# Mutating a Minibinder Against Ferrochelatase

The target is ferrochelatase from Alphaproteobacteria, the enzyme that inserts iron into protoporphyrin to make heme.

Target sequence: MPISDKPADHPSHPGRGKTGLLLVNLGTPDGTDKTSMRRYLKQFLSDRRVIEVPRLLWWIILNGIILNVRPKKSGAAYDRIWLKDDPDGSPLRKITRLQAEHVAAIFKRDDLITDYAMRYGNPSIPAQMQSLKDRGCSQIVVMPLYPQYAASTTATVNDEVFKWALDLRWQPAIRTVPPWHDSPAYIKALARDVRAAVKKKGKPDALVVSFHGVPKSYHMAGDPYHCQCLKTARLLREELGWDEASFHATFQSRFGSEPWLQPYTDESVVGLAEKGVKHVMVMAPGFVADCLETLDELDIELHEEFIEHGGEKFSYIPCLNDSKAGMRVIEEIAVENLAGWVDMTA

Starting minibinder, 93 residues: SEELRRLFKRTARELLDYLRGRINMEGVHYVVYPNMEERMLTMVFMRPSKETGERIYDLSEEFYEKRPQFDLKVTLNKDSMGDYWIFAEAKKR

In silico complex, binder last:
Amino acid sequence: MPISDKPADHPSHPGRGKTGLLLVNLGTPDGTDKTSMRRYLKQFLSDRRVIEVPRLLWWIILNGIILNVRPKKSGAAYDRIWLKDDPDGSPLRKITRLQAEHVAAIFKRDDLITDYAMRYGNPSIPAQMQSLKDRGCSQIVVMPLYPQYAASTTATVNDEVFKWALDLRWQPAIRTVPPWHDSPAYIKALARDVRAAVKKKGKPDALVVSFHGVPKSYHMAGDPYHCQCLKTARLLREELGWDEASFHATFQSRFGSEPWLQPYTDESVVGLAEKGVKHVMVMAPGFVADCLETLDELDIELHEEFIEHGGEKFSYIPCLNDSKAGMRVIEEIAVENLAGWVDMTA
Amino acid sequence: SEELRRLFKRTARELLDYLRGRINMEGVHYVVYPNMEERMLTMVFMRPSKETGERIYDLSEEFYEKRPQFDLKVTLNKDSMGDYWIFAEAKKR
């Protein structure tokens, strides 16, 4: 009897040999209405990587207070930055989609499918991983859009990918991208944006480089985030050739009773204003796409505080977004991590 | 112990009465969380005004100053949405 490499009762399987590239960002609500905000906040603030307050205490705070009172305020904040004429709505969702589309256009390959996902909200990581698998990807590179690693950012993305994979009969091969906080292309792209802002707005008295904060206990537990943020800031300062007196690495956002990474961005900017600094520039290099934490927290709220305390000029420097230099950064990191799966030599 | 639980219950009620007698608590949300294993009474106050939050901070210190059986840590923070939070954590010696 003839031997076949396809058994008679063999189920069909999709074509194989394609590679997926999934760009993953923080997340965003589906809309600015109370229901959408409540759903988003519940998902985000239930994540144990993000909130390490004792579980019972946090469950009480979240379900008893936050989800009943915060959605209206958060919805208003998102509404101020919302893109009314765009089906994406959220700037972060739109920019992340454009990043994936631009990178796909750069590659122009039938054997490489580029897409994007959100850790919180839509399109979700499980849905997008499954879509790539269904489209014939037998191997997938997952690229969290975080230059600096934190357990609350890169690791929570990777956890969601691995959780999806645990139930699969046939898992794709999966690569997770290492941090790229010290990539020369990344540093040069940031420096280009600073120089362009200086040319347009004049040299400021101080540049404040704001990273999202995490509890200091993360650093003490071995999380590299603090070190990687400081390295990014140092490399940027060196690339610009600026002295330390005009350059401030700071950490925005904080919560709870324990200390978070310092110096705090808000206190630093207020302190500069009170010392007579008149012109400050602020940037947020840990975000590669503008979002609530940049457009609202920095460019609206922090801006107002600077002026209220005696400042005169506040210049926000946008994230890399879908700029040409930003796309080259994403492309370079992706090419490095596609090695051996896709032949990208030119 | 049952004795520690009664102490925490009384202390939480007394602090709330102390605050209500001295400031307007309208619109301030709070949680009372006794942890018997850690011997810790945690009270969390959310969304006061800045001025009210500073008052809650100071009054909590004043309240516990007369209760040396507790080691108090009080923290006032402003979150990324501009809301103020006070964590009053009192550990029984």
């Amino acid at each position: 009897m003839p031997i076949s490499d396809k058994p008679a009762d063999h189920p069909s399987h999709p074509g194989r040999g394609k590679t997926g590239l999934l760009l993953v960002n923080l997340g965003t609500p589906d809309g600015t209405d109370k229901t959408s905000m409540r759903r988003y906040l519940k998902q985000f603030l239930s994540d144990r990587r993000v909130i390490e307050v004792p579980r019972l205490l946090w469950w009480i705070i979240l379900n008893g207070i936050i989800l009943n009172v915060r959605p209206k305020k958060s919805g208003a904040a998102y509404d101020r930055i919302w893109l009314k004429d765009d089906p994406d709505g959220s700037p972060l969702r739109k920019i992340t989609r454009l990043q994936a589309e631009h990178v796909a256009a750069i590659f122009k390959r039938d054997d490489l499918i580029t897409d994007y996902a959100m850790r919180y909200g839509n399109p979700s990581i499980p849905a997008q991983m499954q879509s790539l698998k269904d489209r014939g990807c037998s191997q997938i590179v997952v690229m969290p859009l975080y230059p600096q690693y934190a357990a609350s950012t890169t690791a929570t993305v990777n956890d969601e990918v691995f959780k999806w994979a645990l139930d699969l009969r046939w898992q794709p091969a999966i690569r997770t991208v290492p941090p790229w906080h010290d990539s020369p292309a990344y540093i040069k792209a940031l420096a280009r944006d600073v120089r362009a802002a200086v040319k347009k707005k004049g040299k400021p008295d101080a540049l404040v480089v704001s990273f999202h904060g995490v509890p200091k206990s993360y650093h003490m537990a071995g999380d590299p985030y603090h070190c990687q943020c400081l390295k990014t800031a140092r490399l940027l300062r060196e690339e610009l050739g600026w002295d330390e007196a005009s350059f401030h690495a700071t950490f925005q956002s904080r919560f709870g009773s324990e200390p978070w990474l310092q110096p705090y961005t808000d206190e630093s900017v207020v302190g500069l204003a009170e010392k007579g600094v008149k012109h400050v520039m602020v940037m947020a290099p840990g975000f590669v796409a503008d979002c609530l934490e940049t457009l609202d927290e920095l460019d609206i709220e922090l801006h107002e505080e600077f002026i209220e305390h005696g400042g005169e000029k506040f210049s926000y420097i946008p994230c890399l977004n879908d700029s040409k230099a930003g796309m080259r950064v994403i492309e370079e990191i992706a090419v490095e991590n596609l090695a051996g799966w896709v032949d990208m030599t030119a | 112990s049952e004795e520690l639980r009664r102490l925490f219950k009384r202390t939480a009620r007394e602090l709330l009465d102390y605050l209500r007698g001295r400031i307007n608590m309208e619109g301030v949300h709070y949680v009372v969380y006794p942890n018997m294993e850690e011997r810790m009474l945690t009270m969390v106050f959310m969304r006061p005004s800045k001025e009210t939050g500073e008052r809650i901070y100071d009054l909590s210190e004043e309240f516990y100053e007369k209760r040396p059986q507790f080691d108090l840590k009080v923290t006032l923070n402003k979150d990324s949405m501009g809301d103020y939070w006070i964590f009053a954590e009192a550990k029984k010696r």

All structures and binding outcomes here are computer predictions rather than measurements.

## The site

The binder sets a four-stranded sheet against three neighbouring features of the target. One is a hydrophobic helical surface made of Leu56, Leu57, Ile60, Ile61, Ile65, Ile66 and Val69, covered mainly by binder strands 1 and 2. Beside it, the positively charged target residues Arg70 and Lys73 meet the hairpin formed by strands 3 and 4. Those strands also lie against a target loop that includes Ser253, Phe255, Gly256 and Ser257.

Each variant is made from, and compared with, the baseline: the best design so far.

## Variant 1: Y33F/M46F/R47N/F87W

In the starting binder, Tyr33 rests against target Leu56 and Leu57, Met46 against Ile65 and Ile66, Arg47 against Val69, and Phe87 against Gly256 and Ser257.

Together, the mutations are predicted to weaken binding greatly, and no reliable bound arrangement emerges. They remove a hydroxyl and a charge while enlarging two side chains, so the cause cannot be singled out.

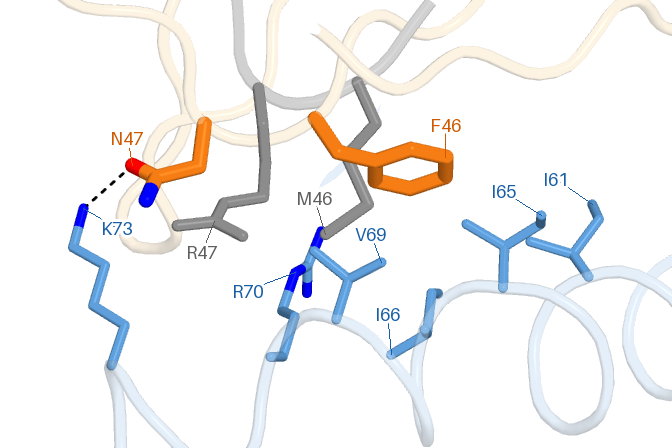
M46F and R47N near target Ile65, Ile66 and Val69, with old side chains in gray, new ones in orange and target residues in blue. These views use one predicted model apiece and draw its polar contacts as dashes; the text goes by what most predictions agree on, which may be fewer bonds.

## Variant 2: M81A

Binder Met81, in the hairpin loop, lies along target Arg70 and Lys73, and its backbone hydrogen-bonds to that lysine.

With alanine, the modelled interaction gets much weaker and the binder's placement becomes uncertain. Alanine retains the backbone groups, so the likely loss is methionine's packing against the long aliphatic stems of the two basic residues.

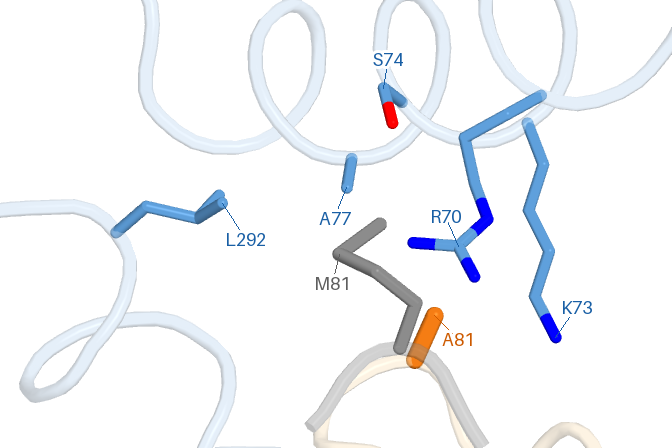
M81A, overlaid on the baseline pose, beside target Arg70, Lys73 and Ser74.

## Variant 3: Y33M

On binder strand 1, Tyr33 covers target Leu56 and Leu57. Methionine replaces its ring with a flexible chain.

This variant comes out far behind in the prediction, with no trustworthy contacts to inspect. Hydrophobicity alone seems insufficient here. A flat ring may cover the leucines better and give up less freedom on binding.

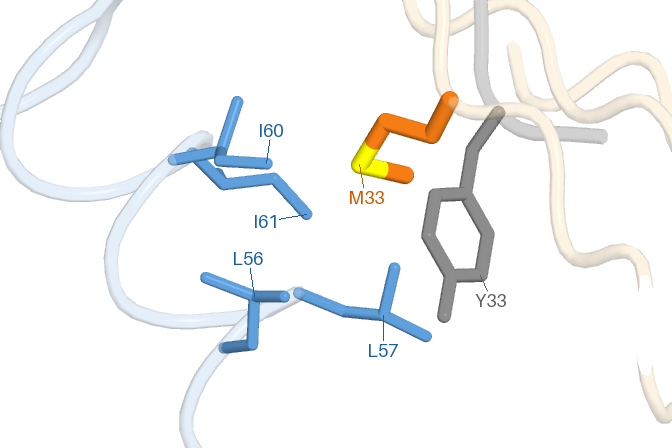
Y33M beside target Leu56, Leu57 and Ile60.

## Variant 4: V31A

Binder Val31, also on strand 1, nestles against target Ile60 and Ile65.

Trimming it is expected to reduce affinity. Ala31 only grazes the two isoleucines, and elsewhere binder Thr75 loses its hydrogen bond to the backbone of target Ser257. Valine's two methyl groups probably fill space that alanine leaves open.

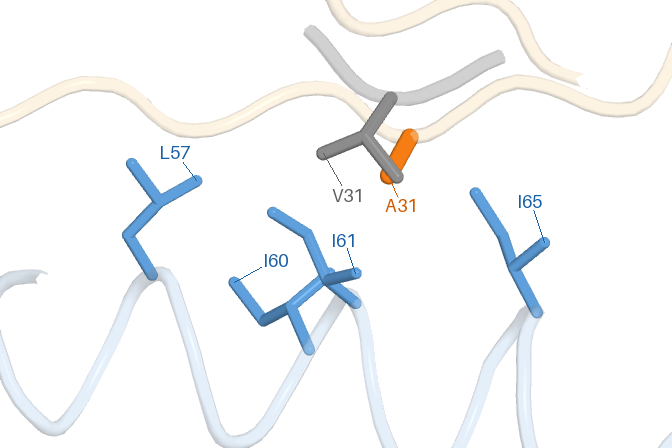
V31A facing target Ile60, Ile61 and Ile65.

## Variant 5: K73R/T75S/D79A/F87Y

The binder's own Lys73 makes no lasting target contact. Its Thr75 hydrogen-bonds to the backbone of target Ser257, Asp79 forms a salt bridge with target Arg70, and Phe87 lies on the target loop.

The set is predicted to weaken binding sharply, leaving the complex poorly defined. Losing the salt bridge is a plausible cause, though it is not tested alone.

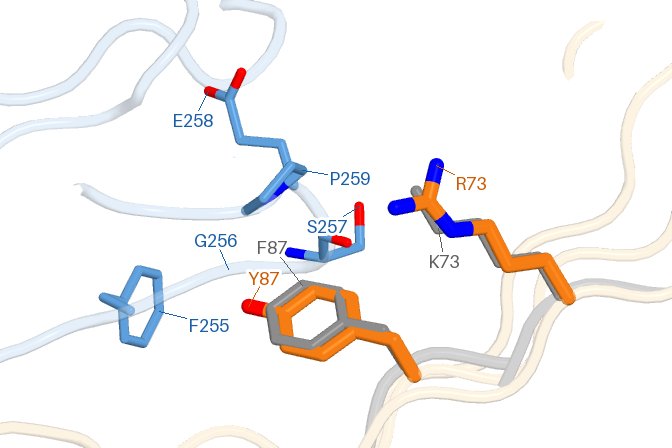
F87Y and K73R, overlaid on the baseline pose, near target Gly256, Ser257 and Glu258.

## Variant 6: S80L

Binder Ser80 sits in the hairpin loop, touching target Ser253.

Leucine makes the modelled interaction far weaker, and the binder finds no dependable position. A bulky hydrophobic group may crowd the target loop or disfavor the binder's turn, a setting where small polar residues often fit well.

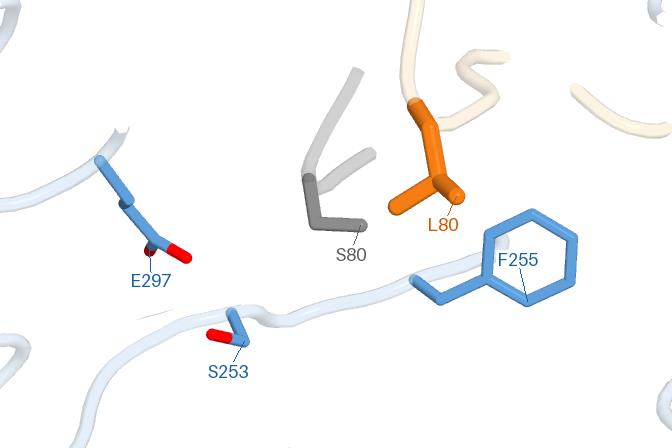
S80L near target Ser253, Phe255 and Glu297.

## Variant 7: T42V/R47K/D83N/E89D

Binder Thr42 and Glu89 brush target Leu57 and Ser257, respectively. Arg47 meets target Val69, while Asp83 forms salt bridges with target Arg70 and Lys73.

A large drop in affinity is predicted, with no clear binding geometry. Each swap looks conservative, but D83N removes the charge facing two basic residues. That may matter most, although the other mutations could contribute.

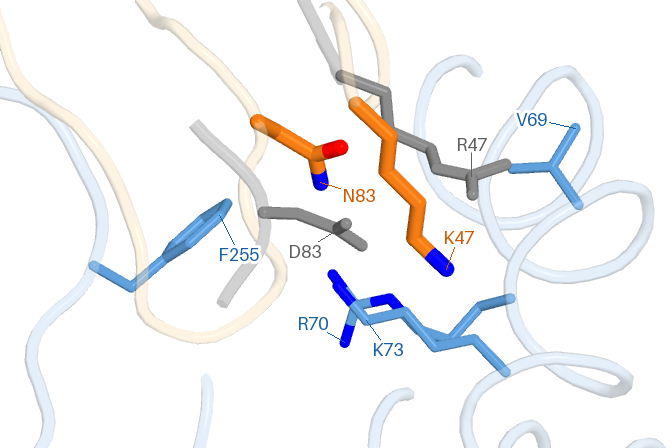
D83N and R47K, overlaid on the baseline pose, with target Val69, Arg70 and Lys73.

## Variant 8: M46I/K73R/N77A/S80D

Binder Met46 contacts target Ile65 and Ile66, Asn77 hydrogen-bonds to the backbone of target Gly256, and Ser80 touches target Ser253. Binder Lys73 has no steady partner.

The combination falls far behind in the prediction and cannot be placed reliably. Altered packing, a deleted hydrogen-bonding group and a new charge in the turn are all possible causes.

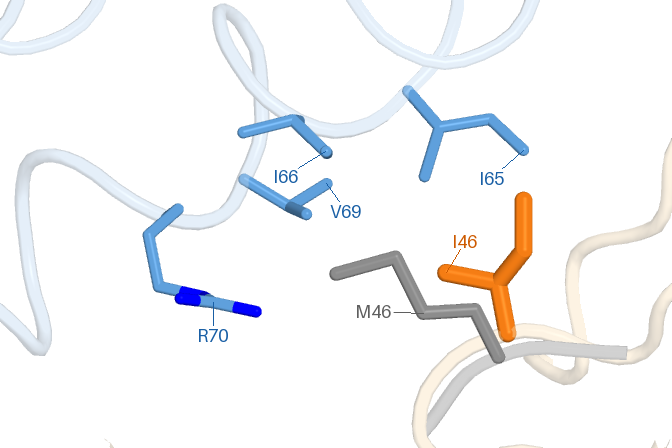
M46I, overlaid on the baseline pose, beside target Ile65, Ile66 and Val69.

## Variant 9: V31E/N77S/S80I/D83A

These binder positions span the site: Val31 meets target Ile60 and Ile65, Asn77 and Ser80 meet the target loop, and Asp83 pairs with target Arg70 and Lys73.

Modelled binding is much weaker, with no settled pose. Plausible penalties include a charge among the isoleucines, extra bulk in the turn and lost salt bridges.

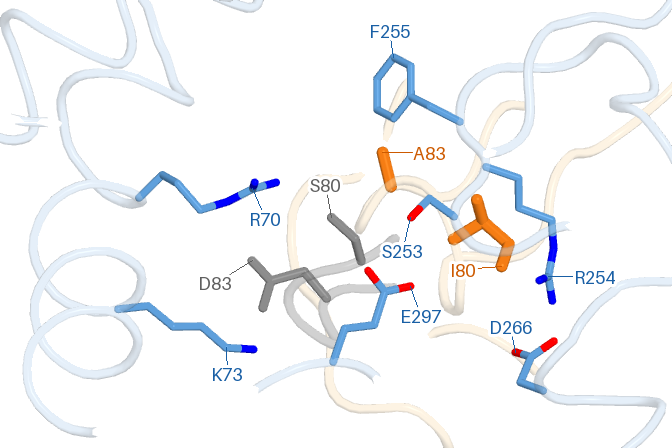
S80I and D83A, overlaid on the baseline pose, near target Arg70, Lys73 and Ser253.

## Variant 10: T75W/M81W/G82D/F87Y

Binder Thr75 and Phe87 lie against the target loop around Ser257. Met81 rests on target Arg70 and Lys73, and Gly82 just reaches that lysine.

These mutations are expected to reduce affinity severely. All four add bulk, and G82D also restricts a flexible backbone, but without a credible complex, crowding remains a guess.

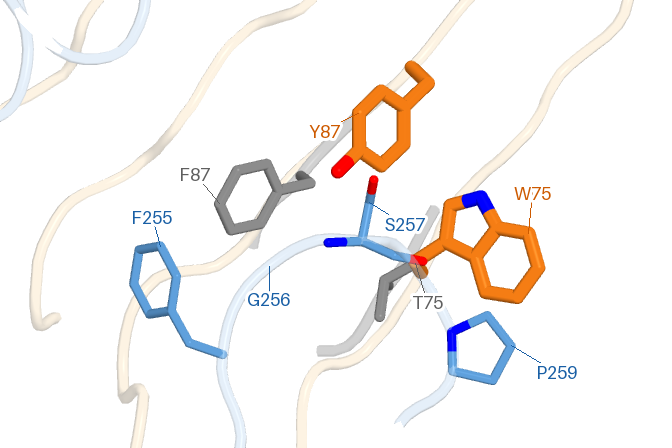
F87Y and T75W, overlaid on the baseline pose, by target Phe255, Gly256 and Ser257.

## Variant 11: V31L/Y33F/T75S/D79F

Binder Val31 and Tyr33 cover the hydrophobic helical surface, Thr75 bonds to the backbone of target Ser257, and Asp79 pairs with target Arg70.

The prediction puts this variant far behind and leaves its contacts unresolved. Like variant 5, it loses the Asp79 charge, but both also carry T75S among other changes, so the evidence is only suggestive.

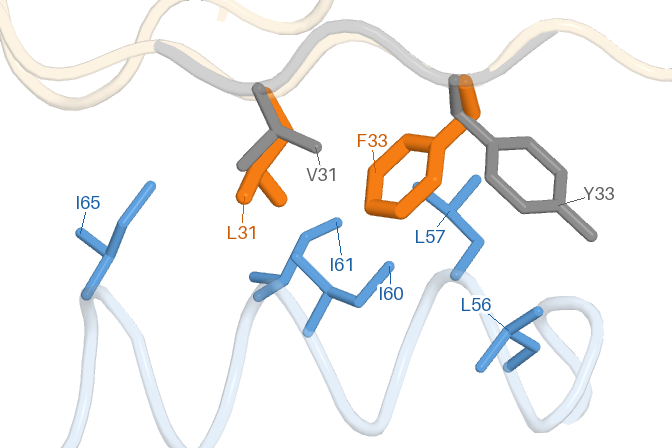
Y33F and V31L, overlaid on the baseline pose, against target Leu56, Leu57, Ile60 and Ile65.

## Variant 12: F87W

Binder Phe87, on strand 4, lies against target Gly256 and Ser257.

Tryptophan is predicted to strengthen binding, and F87W is carried into a new baseline. Trp87 reaches target Val53, Leu57 and Ile61 while touching and hydrogen-bonding to Ser257. Binder Asn77 takes over from Thr75 in packing against that serine, and binder Trp85 gains contact with target Gly256.

The larger indole probably helps by spanning helix and loop while offering a hydrogen-bond donor. Variant 1 also contains F87W, which shows how companion mutations can mask a useful one.

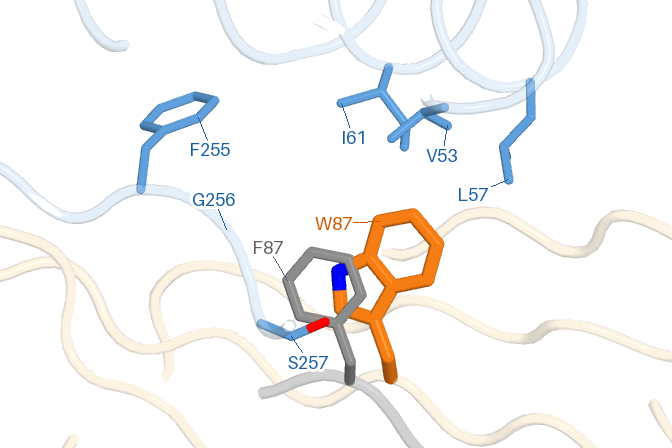
F87W among target Val53, Leu57, Ile61 and Ser257.

## Variant 13: D79I

In the new baseline, binder Asp79 on strand 3 pairs with target Arg70 and touches Phe255.

The modelled interaction gets far weaker with isoleucine, and the pose becomes unreliable. This single mutation isolates position 79, and suggests that hydrophobic bulk near the phenylalanine cannot replace the salt bridge.

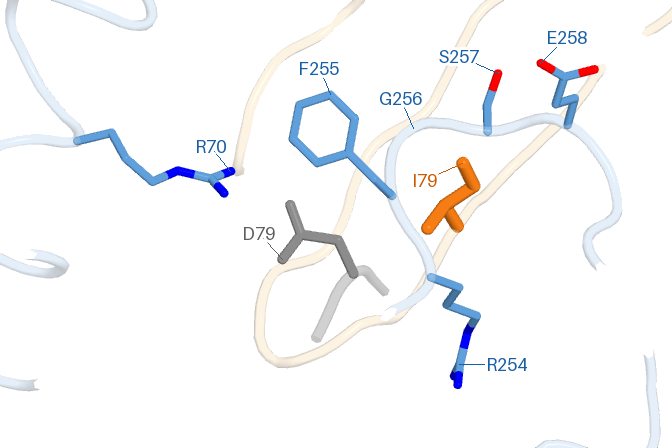
D79I, overlaid on the baseline pose, near target Arg70 and Phe255.

## Variant 14: V31I/V44T/M46Y/D83M

Binder Val31 now touches target Ile60 and Ile61, Val44 touches Ile61, and Met46 touches Ile65 and Ile66. Binder Asp83 pairs with target Arg70 and Lys73.

Predicted affinity falls steeply, and no convincing complex forms. The lost charge is again a suspect, as are added bulk and polarity against the isoleucines.

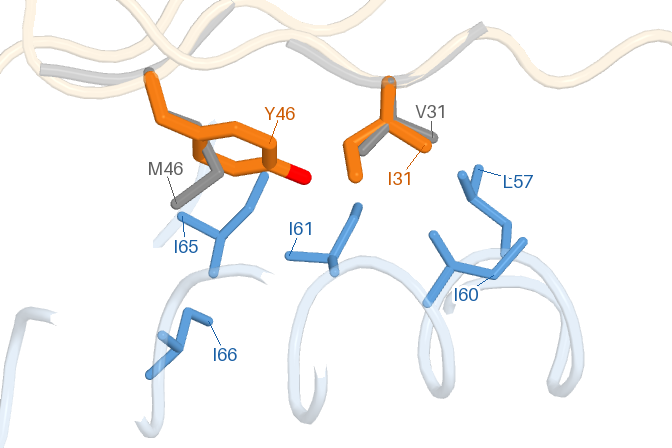
V31I and M46Y, overlaid on the baseline pose, facing target Ile60, Ile61, Ile65 and Ile66.

## Variant 15: Y30F/D79T/M81Q/D83G

Binder Tyr30 skims target Ile65. Asp79 and Asp83 supply the salt bridges to the target's basic pair, while Met81 lies along target Arg70, Lys73 and Ser74.

This set is predicted to weaken binding greatly, with the binder's position left in doubt. Removing both acids probably costs the hairpin its charge complementarity, though no mutation is isolated.

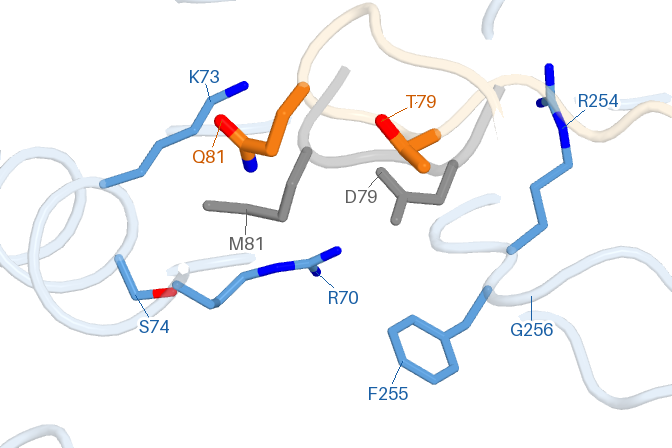
M81Q and D79T, overlaid on the baseline pose, with target Arg70, Lys73, Ser74 and Phe255.

## Variant 16: Y33H/M36L/E51D/G53A

Binder Tyr33 covers target Leu56 and Leu57. Met36, in a binder loop, and Glu51 and Gly53, in binder helix 2, have no persistent target contacts.

The variant comes out ahead in the prediction, and all four mutations join F87W in the baseline. His33 keeps both leucines and adds target Ile60, while the other three still have no steady partners. Binder Thr42, Met46 and Trp85 gain packing with target Leu57, Val69 and Ile65, respectively. Binder Met81, Trp85 and Trp87 lose it with target Ser74, Gly256 and Leu57.

A smaller ring may let the sheet settle differently while keeping the flat face that methionine lacks. The other mutations could also help, for example if alanine stabilizes helix 2, so the credit belongs to the group.

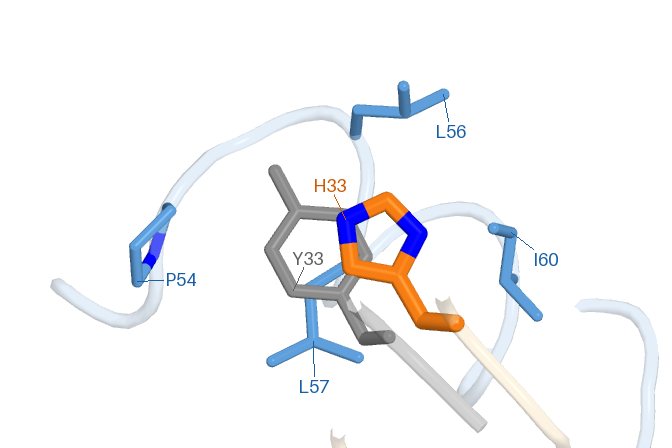
Y33H beside target Leu56, Leu57 and Ile60.

## Variant 17: K78M/D79L/M81Q/D83L

Binder Lys78 lightly contacts target Arg254 and Glu305. Asp79, Met81 and Asp83 all engage target Arg70, and the latter two also reach target Lys73.

The modelled interaction becomes much weaker, with no well-defined pose, and the baseline stands. As in variant 15, both acids disappear alongside M81Q, so lost salt bridges are a likely but unproven explanation.

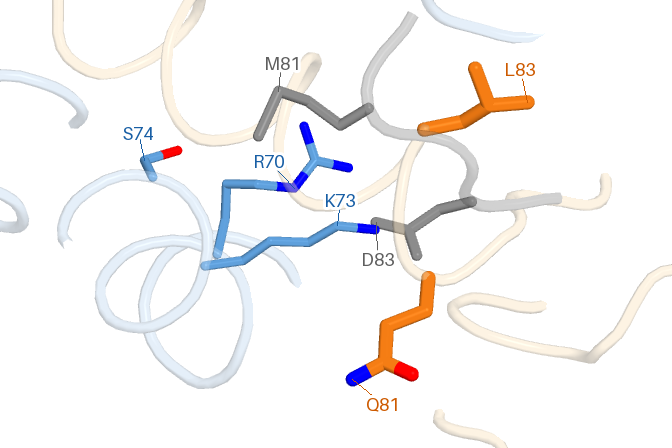
D83L and M81Q, overlaid on the baseline pose, beside target Arg70, Lys73 and Ser74.

## The resulting design

The best design is variant 16, carrying Y33H/M36L/E51D/G53A/F87W. It comes out far ahead of the start in predicted binding, and its interface is modelled with confidence.

Final sequence: SEELRRLFKRTARELLDYLRGRINMEGVHYVVHPNLEERMLTMVFMRPSKDTAERIYDLSEEFYEKRPQFDLKVTLNKDSMGDYWIWAEAKKR

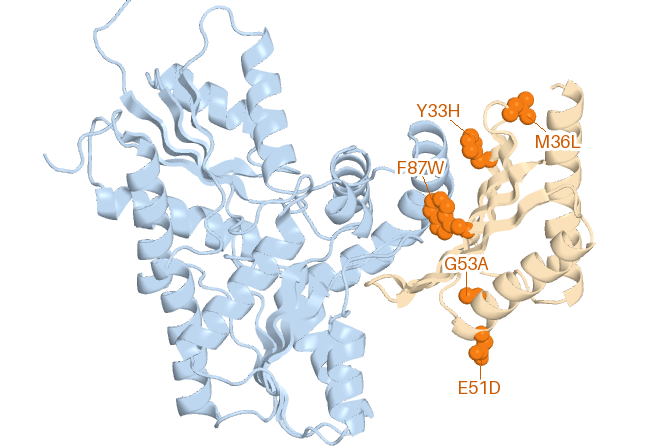
The final complex, with the target in pale blue, the binder in pale orange and side chains that differ from the start as orange spheres.

## What this target wants from a binder

At target Arg70 and Lys73, the predictions favor a hairpin with aspartates at binder positions 79 and 83 and a long methionine at 81. Small, polar Ser80 fits beside the target loop, making a backbone-to-backbone hydrogen bond with Arg254. Single mutations support the choices at 79, 80 and 81, whereas the case for Asp83 rests on contacts and combined mutations.

Against the hydrophobic helical surface, they favor valine over alanine at binder position 31 and a ring at 33, either tyrosine or the histidine of the best design. Binder His29, Thr42, Val44, Met46 and Trp85 complete the packing, and Asn77 hydrogen-bonds to the target loop, though none is tested alone. Tryptophan at 87, linking helix and loop, is the only individually demonstrated gain in predicted binding.

The predictions argue against neutralizing the hairpin's acids, putting hydrophobic bulk at 80, trimming 31 or 81 to alanine, or replacing the ring at 33 with a flexible chain. Every variant that changes several contact residues at once falls far behind, which favors altering this interface one position at a time.